The target is a lysozyme inhibitor LprI-like N-terminal domain-containing protein from Duganella.

Target sequence: MSRPLSAFTFALVLVLGAGSAHARDCATATSTRDMNACAAGTQKAAEDRLNTEYQRVRDTLDRGAIRTQFVAAQRLWIKFREADCKTVLALYGTGSARTVMYLGCMQDRAETRTRELERFTGPG

Starting minibinder: MTREELKRIKREYQEMLSFLFKQIQSLRALGKENPDNAELIRSIRLGAERTFRKVDIQSQKVKDLLNQ

Here is the predicted structure of the unmutated complex.
Amino acid sequence: MSRPLSAFTFALVLVLGAGSAHARDCATATSTRDMNACAAGTQKAAEDRLNTEYQRVRDTLDRGAIRTQFVAAQRLWIKFREADCKTVLALYGTGSARTVMYLGCMQDRAETRTRELERFTGPG
Amino acid sequence: MTREELKRIKREYQEMLSFLFKQIQSLRALGKENPDNAELIRSIRLGAERTFRKVDIQSQKVKDLLNQ
């Protein structure tokens, strides 16, 4: 019966202070318009993080063959993501959920690529 | 998605695979020629290899749809 408040309160505070925050508004969005707006916001945030990490790595590279190959690899990855997420939408998207599914695909691929680019840290 | 759109996407994937294969080969050579940067070049190569595998998987799905 008697341990509800101190454990819950302490654990809740730690989770809020330590975790990767997700927008709670996205978890409660119910209309198509609200779900699309939430998906656009989270996709934009992921896109901004990807562009920041890409630029960080690119700017650490001297002009030459290594930088040229890095830029080319990112351009090919961008083309793949476009084709991949359009294909996912065409194969699996239904009606009013199409926009959310496309933006979710774009976000997921951006987040995965950002983690890959973080491994491109300099000579070590 | 129409059959013509699937054929176009298949061609795009085939072009991507070709470019990625050439890039991976170039990065292997560059890594051997630049030992001071070998880990960085390896990271770029492994990223291109991951992209190649993802394109290959999606390319096979499109080929399967065209063969129905």

All structures and binding effects described here came from computation rather than measurement.

The first variant put Q23I in the binder's first helix and T51V in its second. The starting design could not be placed reliably on the target, so neither old residue had known contacts. Computed binding stayed about level, the placement remained uncertain, and the start stayed the running best.

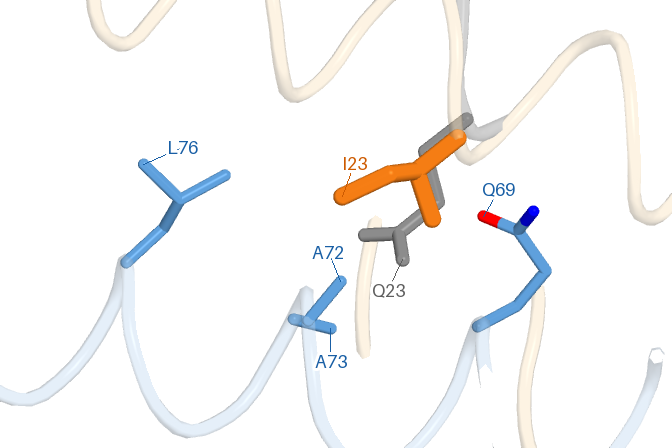
Q23I near target Q69, A72, A73 and L76, with the old side chain gray, the new one orange and the target's residues blue. These views use one predicted model apiece and draw its polar contacts as dashes; the discussion ignores those that don't recur across predictions.

Y13I in the first helix and V55E in the second likewise replaced residues without known partners. Computed binding went down, and with no dependable pose the cause was unclear.

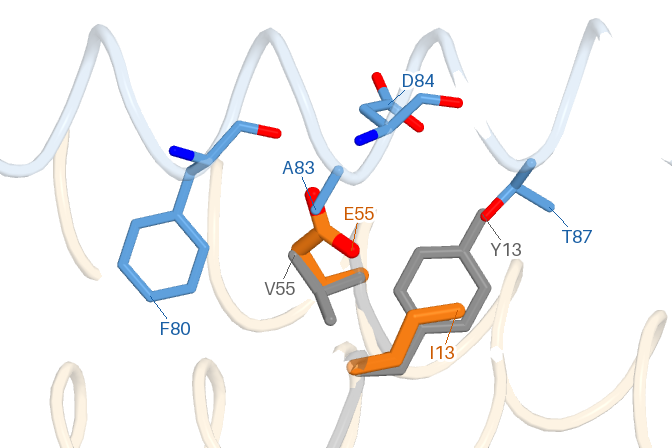
Y13I and V55E near target F80, A83, D84 and T87, with the old binder laid onto the new pose.

M1Q changed the binder's N-terminus and L27K its first helix, again without contacts to go on. This variant was expected to be a weaker binder, and it too had no settled position.

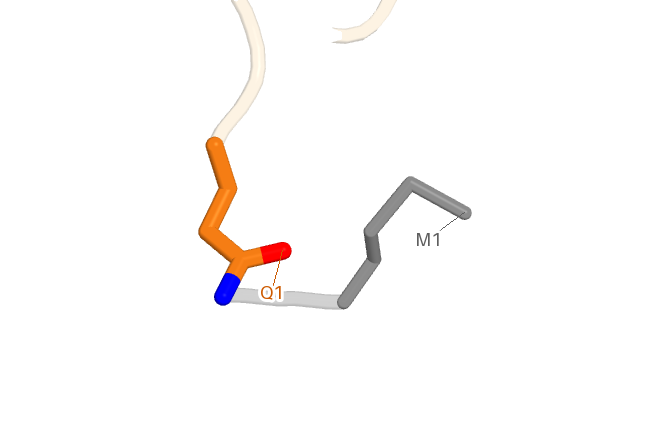
M1Q, with the old binder laid onto the new pose and no target residue close enough to draw.

Next came L30E in the first helix with R50S and K54I in the second, all on the unplaced start. Computed binding fell, and no reliable contacts emerged to explain why.

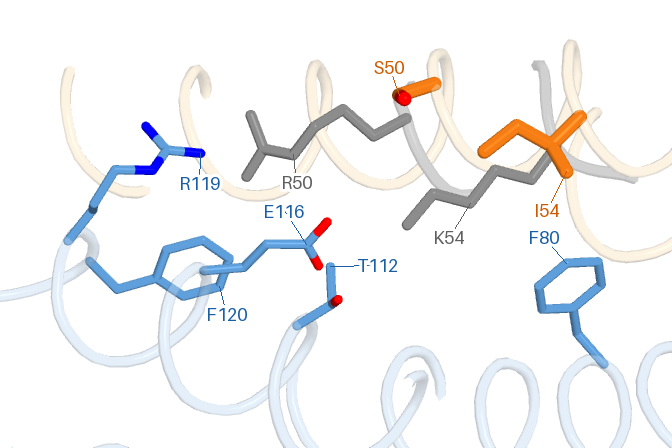
K54I and R50S near target F80, T112, E116, R119 and F120.

S43L, K54G and L65M all altered the second helix of that same design. Computed binding rose sharply, making this the running best. The binder now had a credible pose: L43 lay against target F120, G54 grazed target F80, and M65 had no consistent partner. A new hydrophobic contact and less bulk beside F80 may both have helped, though their effects were not separated.

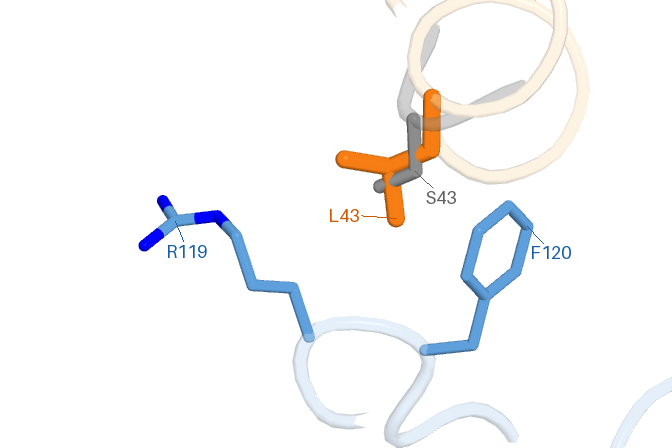
S43L beside target R119 and F120.

Q23R and L40R followed. Binder Q23 had hydrogen-bonded to target Q69, including its backbone, and rested on A73, while L40 had touched target L61 and F120. The variant was expected to be a much weaker binder. It lost its defined pose, plausibly because long, charged arginines suited these largely nonpolar surfaces poorly.

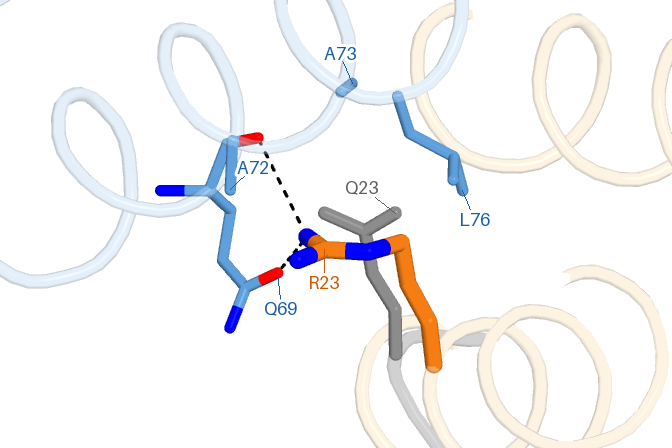
Q23R near target Q69, A72, A73 and L76.

F19K replaced a ring lying on target L76, and Q23L removed the glutamine bonded to target Q69. Computed binding went up, and both mutations entered the running best. Binder L23 covered target Q69, A72 and A73, and T51 gained contact with target W77. K19 still touched L76, although it approached the like charge of target K79. Nonpolar packing over the alanines may have outweighed the lost hydrogen bonds.

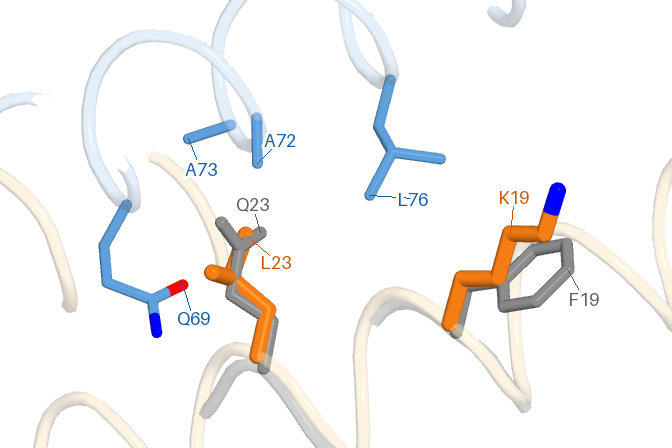
Q23L and F19K beside target Q69, A72, A73 and L76.

L23Q and G54K restored two starting residues, replacing the leucine over target Q69, A72 and A73 and the glycine beside target F80. Computed binding dropped steeply. Q23 regained its hydrogen bonds, and K54 touched F80 and formed a salt bridge with target E116. However, binder T51 came off target W77 and F80, and Q58 off target D84. The lysine may have propped the second helix away from the surface.

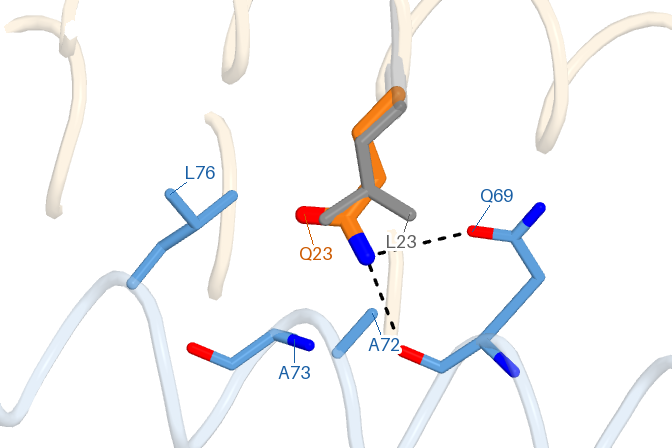
L23Q beside target Q69, A72, A73 and L76.

L20Q changed a leucine resting on target L76, and Q58D a glutamine against target F80 and D84. A weaker binder was expected from this pair. Q20 only skimmed L76, D58 sat near the negative D84, and binder T51 lost target W77. Poorer packing and charge repulsion were both plausible costs.

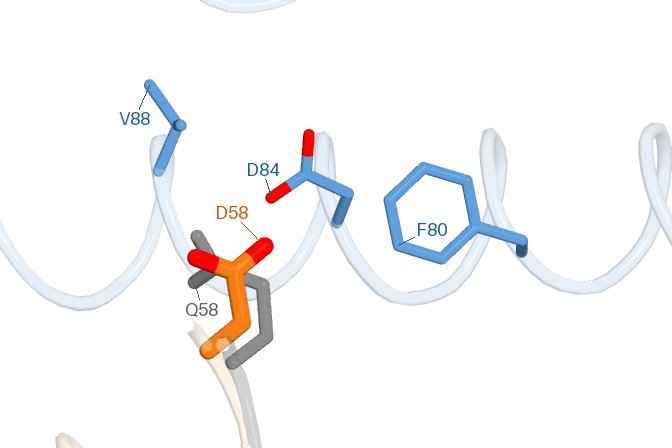
Q58D near target F80, D84 and V88.

T51S trimmed the threonine touching target W77 and F80, while Q58F enlarged the residue over F80 and D84. Computed binding went far down. S51 scarcely reached either ring, F58 lay against target D84, T87 and V88, and binder L40 lost target F120. The missing methyl group, or a bulky ring shifting the helix, could have been responsible.

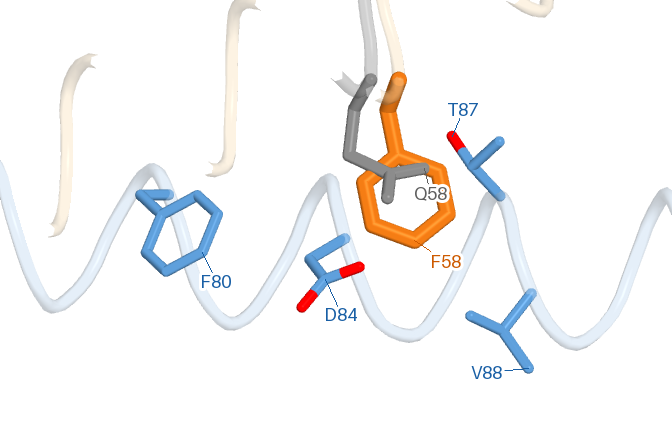
Q58F beside target F80, D84, T87 and V88.

L43T and I44A shrank neighboring binder residues that had both touched target F120, with I44 also meeting F70. The result was expected to be a far weaker binder. No reliable pose survived, suggesting that this aromatic patch needed substantial hydrophobic cover.

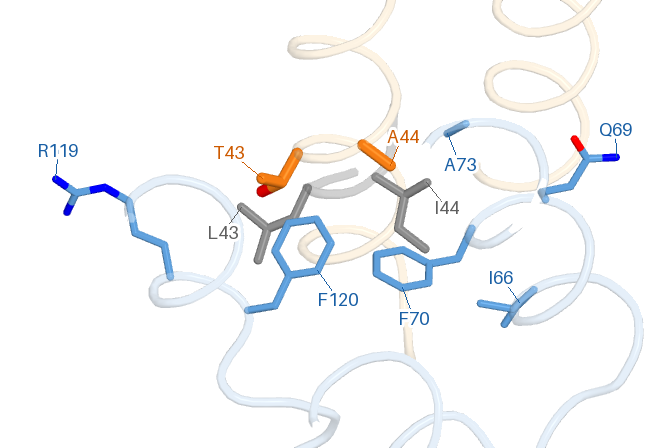
I44A and L43T near target I66, Q69, F70, A73, R119 and F120.

In the next variant, L27E replaced a leucine against target Q69, and I41L reshaped a side chain against target I66. Computed binding fell heavily, and the placement became uncertain. Putting a charge in a packed position seemed the likelier cause, but the altered branching at binder position 41 could also have mattered.

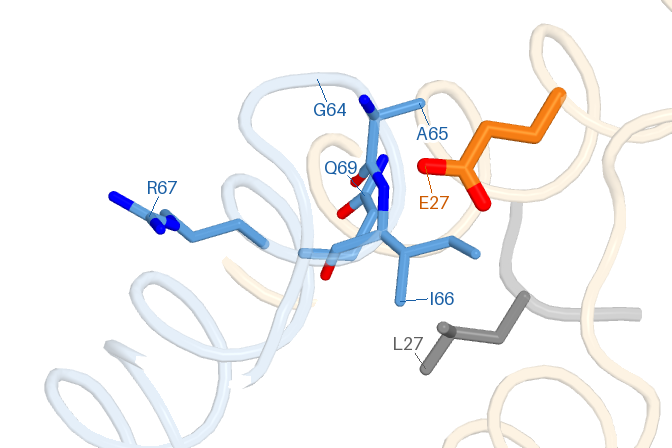
L27E near target A65, I66 and Q69, with the variant laid onto the earlier design's pose.

L27I, L30Q and N37S were tried together. Binder L27 had touched target Q69, L30 had covered target A65 and I66, and the loop residue N37 had also met I66. Computed binding declined. I27 and Q30 kept the same partners, but S37 had no steady one. Sparser, more polar cover for I66 may have cost more than a new hydrogen bond from the binder's S26 backbone to Q69 returned.

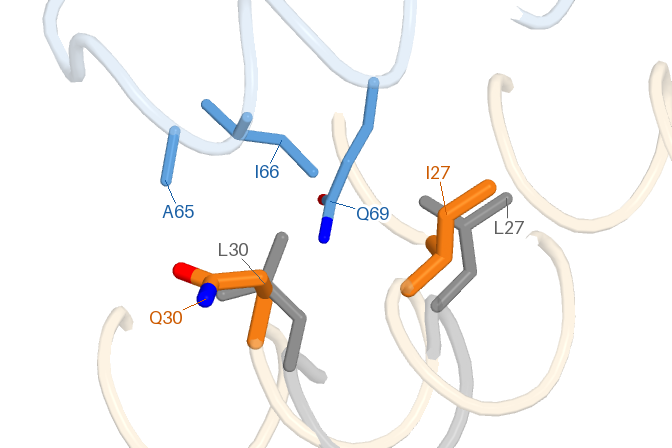
L30Q and L27I beside target A65, I66 and Q69.

M16I replaced a methionine on target K79 and F80. It came with R50S, which removed an arginine that formed a salt bridge with target E116 but lay near the positive target R113. This variant was expected to be a stronger binder and became the running best. I16 rested on K79, and S50 hydrogen-bonded to E116. Serine may have relieved repulsion while keeping a polar link, although R50S had not rescued the earlier, unplaced variant that carried it.

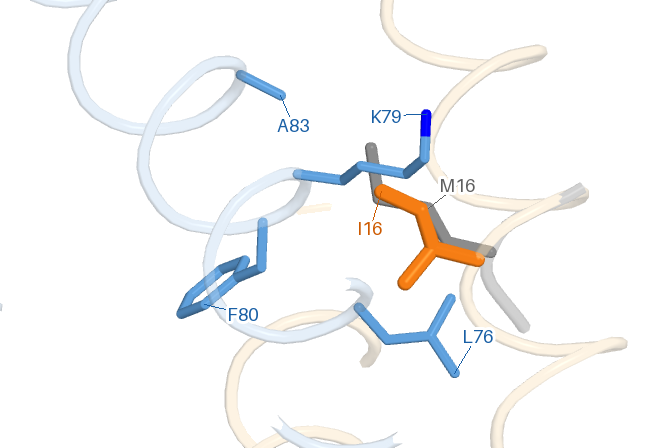
M16I beside target L76, K79, F80 and A83.

I16K and V55D put charges where the binder had touched target K79 and F80, respectively. Computed binding went down by a large margin. The pose was no longer dependable, perhaps because lysine faced another lysine and aspartate faced an aromatic ring.

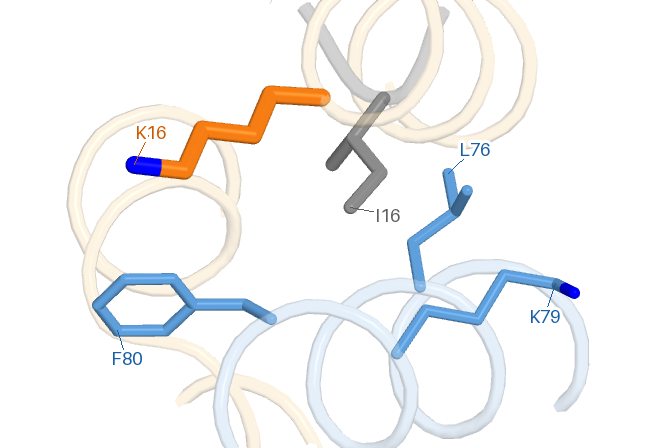
I16K near target L76, K79 and F80, with the variant laid onto the earlier design's pose.

E12W enlarged a residue that had only brushed target K79 and A83, and I16M returned methionine to the position against K79. The pair gave what was expected to be a weaker binder. Yet W12 lay against K79 and A83, and M16 reached target L76, K79 and F80. Binder Q58 traded its F80 contact for a hydrogen bond to target D84. These contacts did not clearly explain the decline.

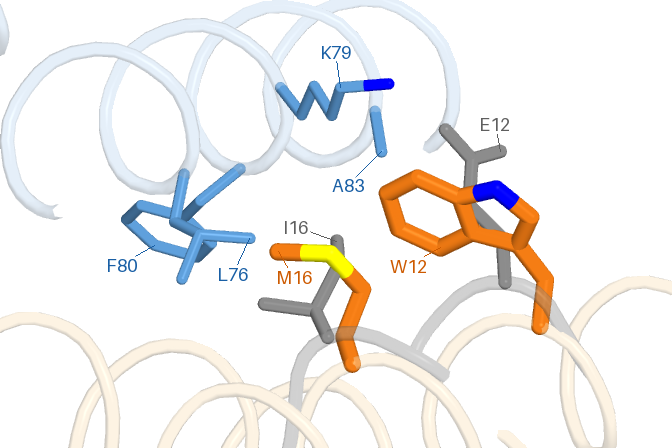
I16M and E12W beside target L76, K79, F80 and A83.

V55A and Q58G cut back two second-helix residues that had touched target F80, with Q58 also meeting D84. Computed binding went up, and both mutations were kept. A55 and G58 made only glancing contact, but the first helix gained: binder E12 formed a salt bridge with target K86, Y13 hydrogen-bonded to target D84, and I16 reached F80. Removing bulk probably let the two helices seat better.

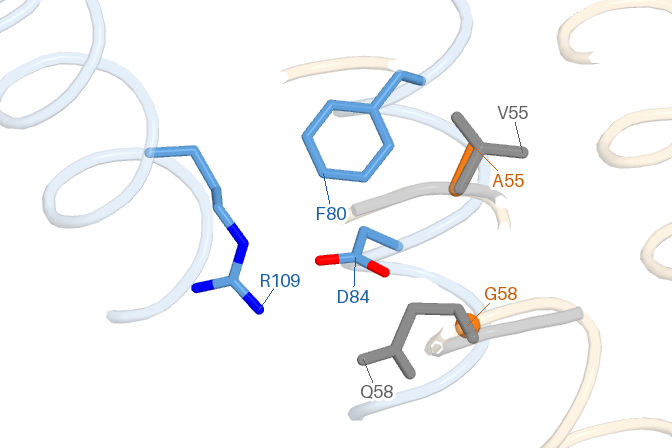
Q58G and V55A near target F80, D84 and R109.

That variant was the best overall, carrying M16I, F19K, Q23L, S43L, R50S, K54G, V55A, Q58G and L65M. It had a confidently modelled interface and was expected to be a far stronger binder than the start.

Final minibinder: MTREELKRIKREYQEILSKLFKLIQSLRALGKENPDNAELIRLIRLGAESTFRGADIGSQKVKDMLNQ

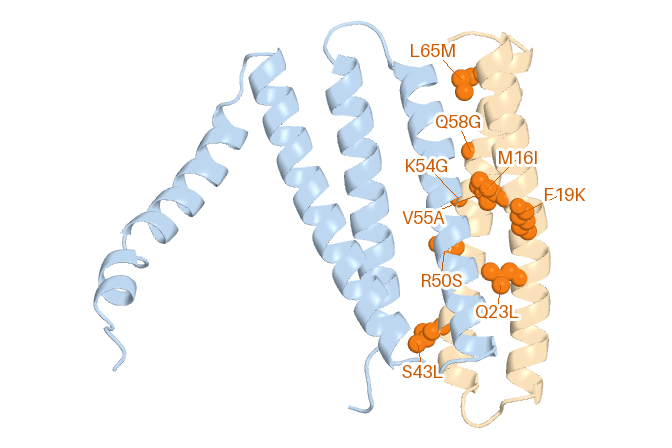
The final complex, with the target pale blue, the binder pale orange and side chains that differ from the start as orange spheres.

The predictions favored a binder that laid nonpolar side chains along the target's helices. Binder L40, L43 and I44 covered the patch around target F120, while L30, N37 and I41 surrounded target I66. Leucines at binder positions 20, 23 and 27 followed target L76, A73, A72 and Q69. Near the target's aromatic residues, the preferred arrangement was binder I16 on F80, T51 on W77 and F80, and glycine or alanine at binder positions 54, 55 and 58. The favored polar links ran from binder E12 to target K86, Y13 to D84 and T87, and S50 to E116.

The predictions disfavored variants with charges at binder positions 16, 23, 27, 40 or 55, smaller residues at 43 and 44, lysine at 54, or aspartate or phenylalanine at 58. Because mutations always came in groups, these preferences remained inferences. Added contacts and salt bridges did not reliably raise computed binding, whereas hydrophobic cover near F120 and room around F80 went with the better designs.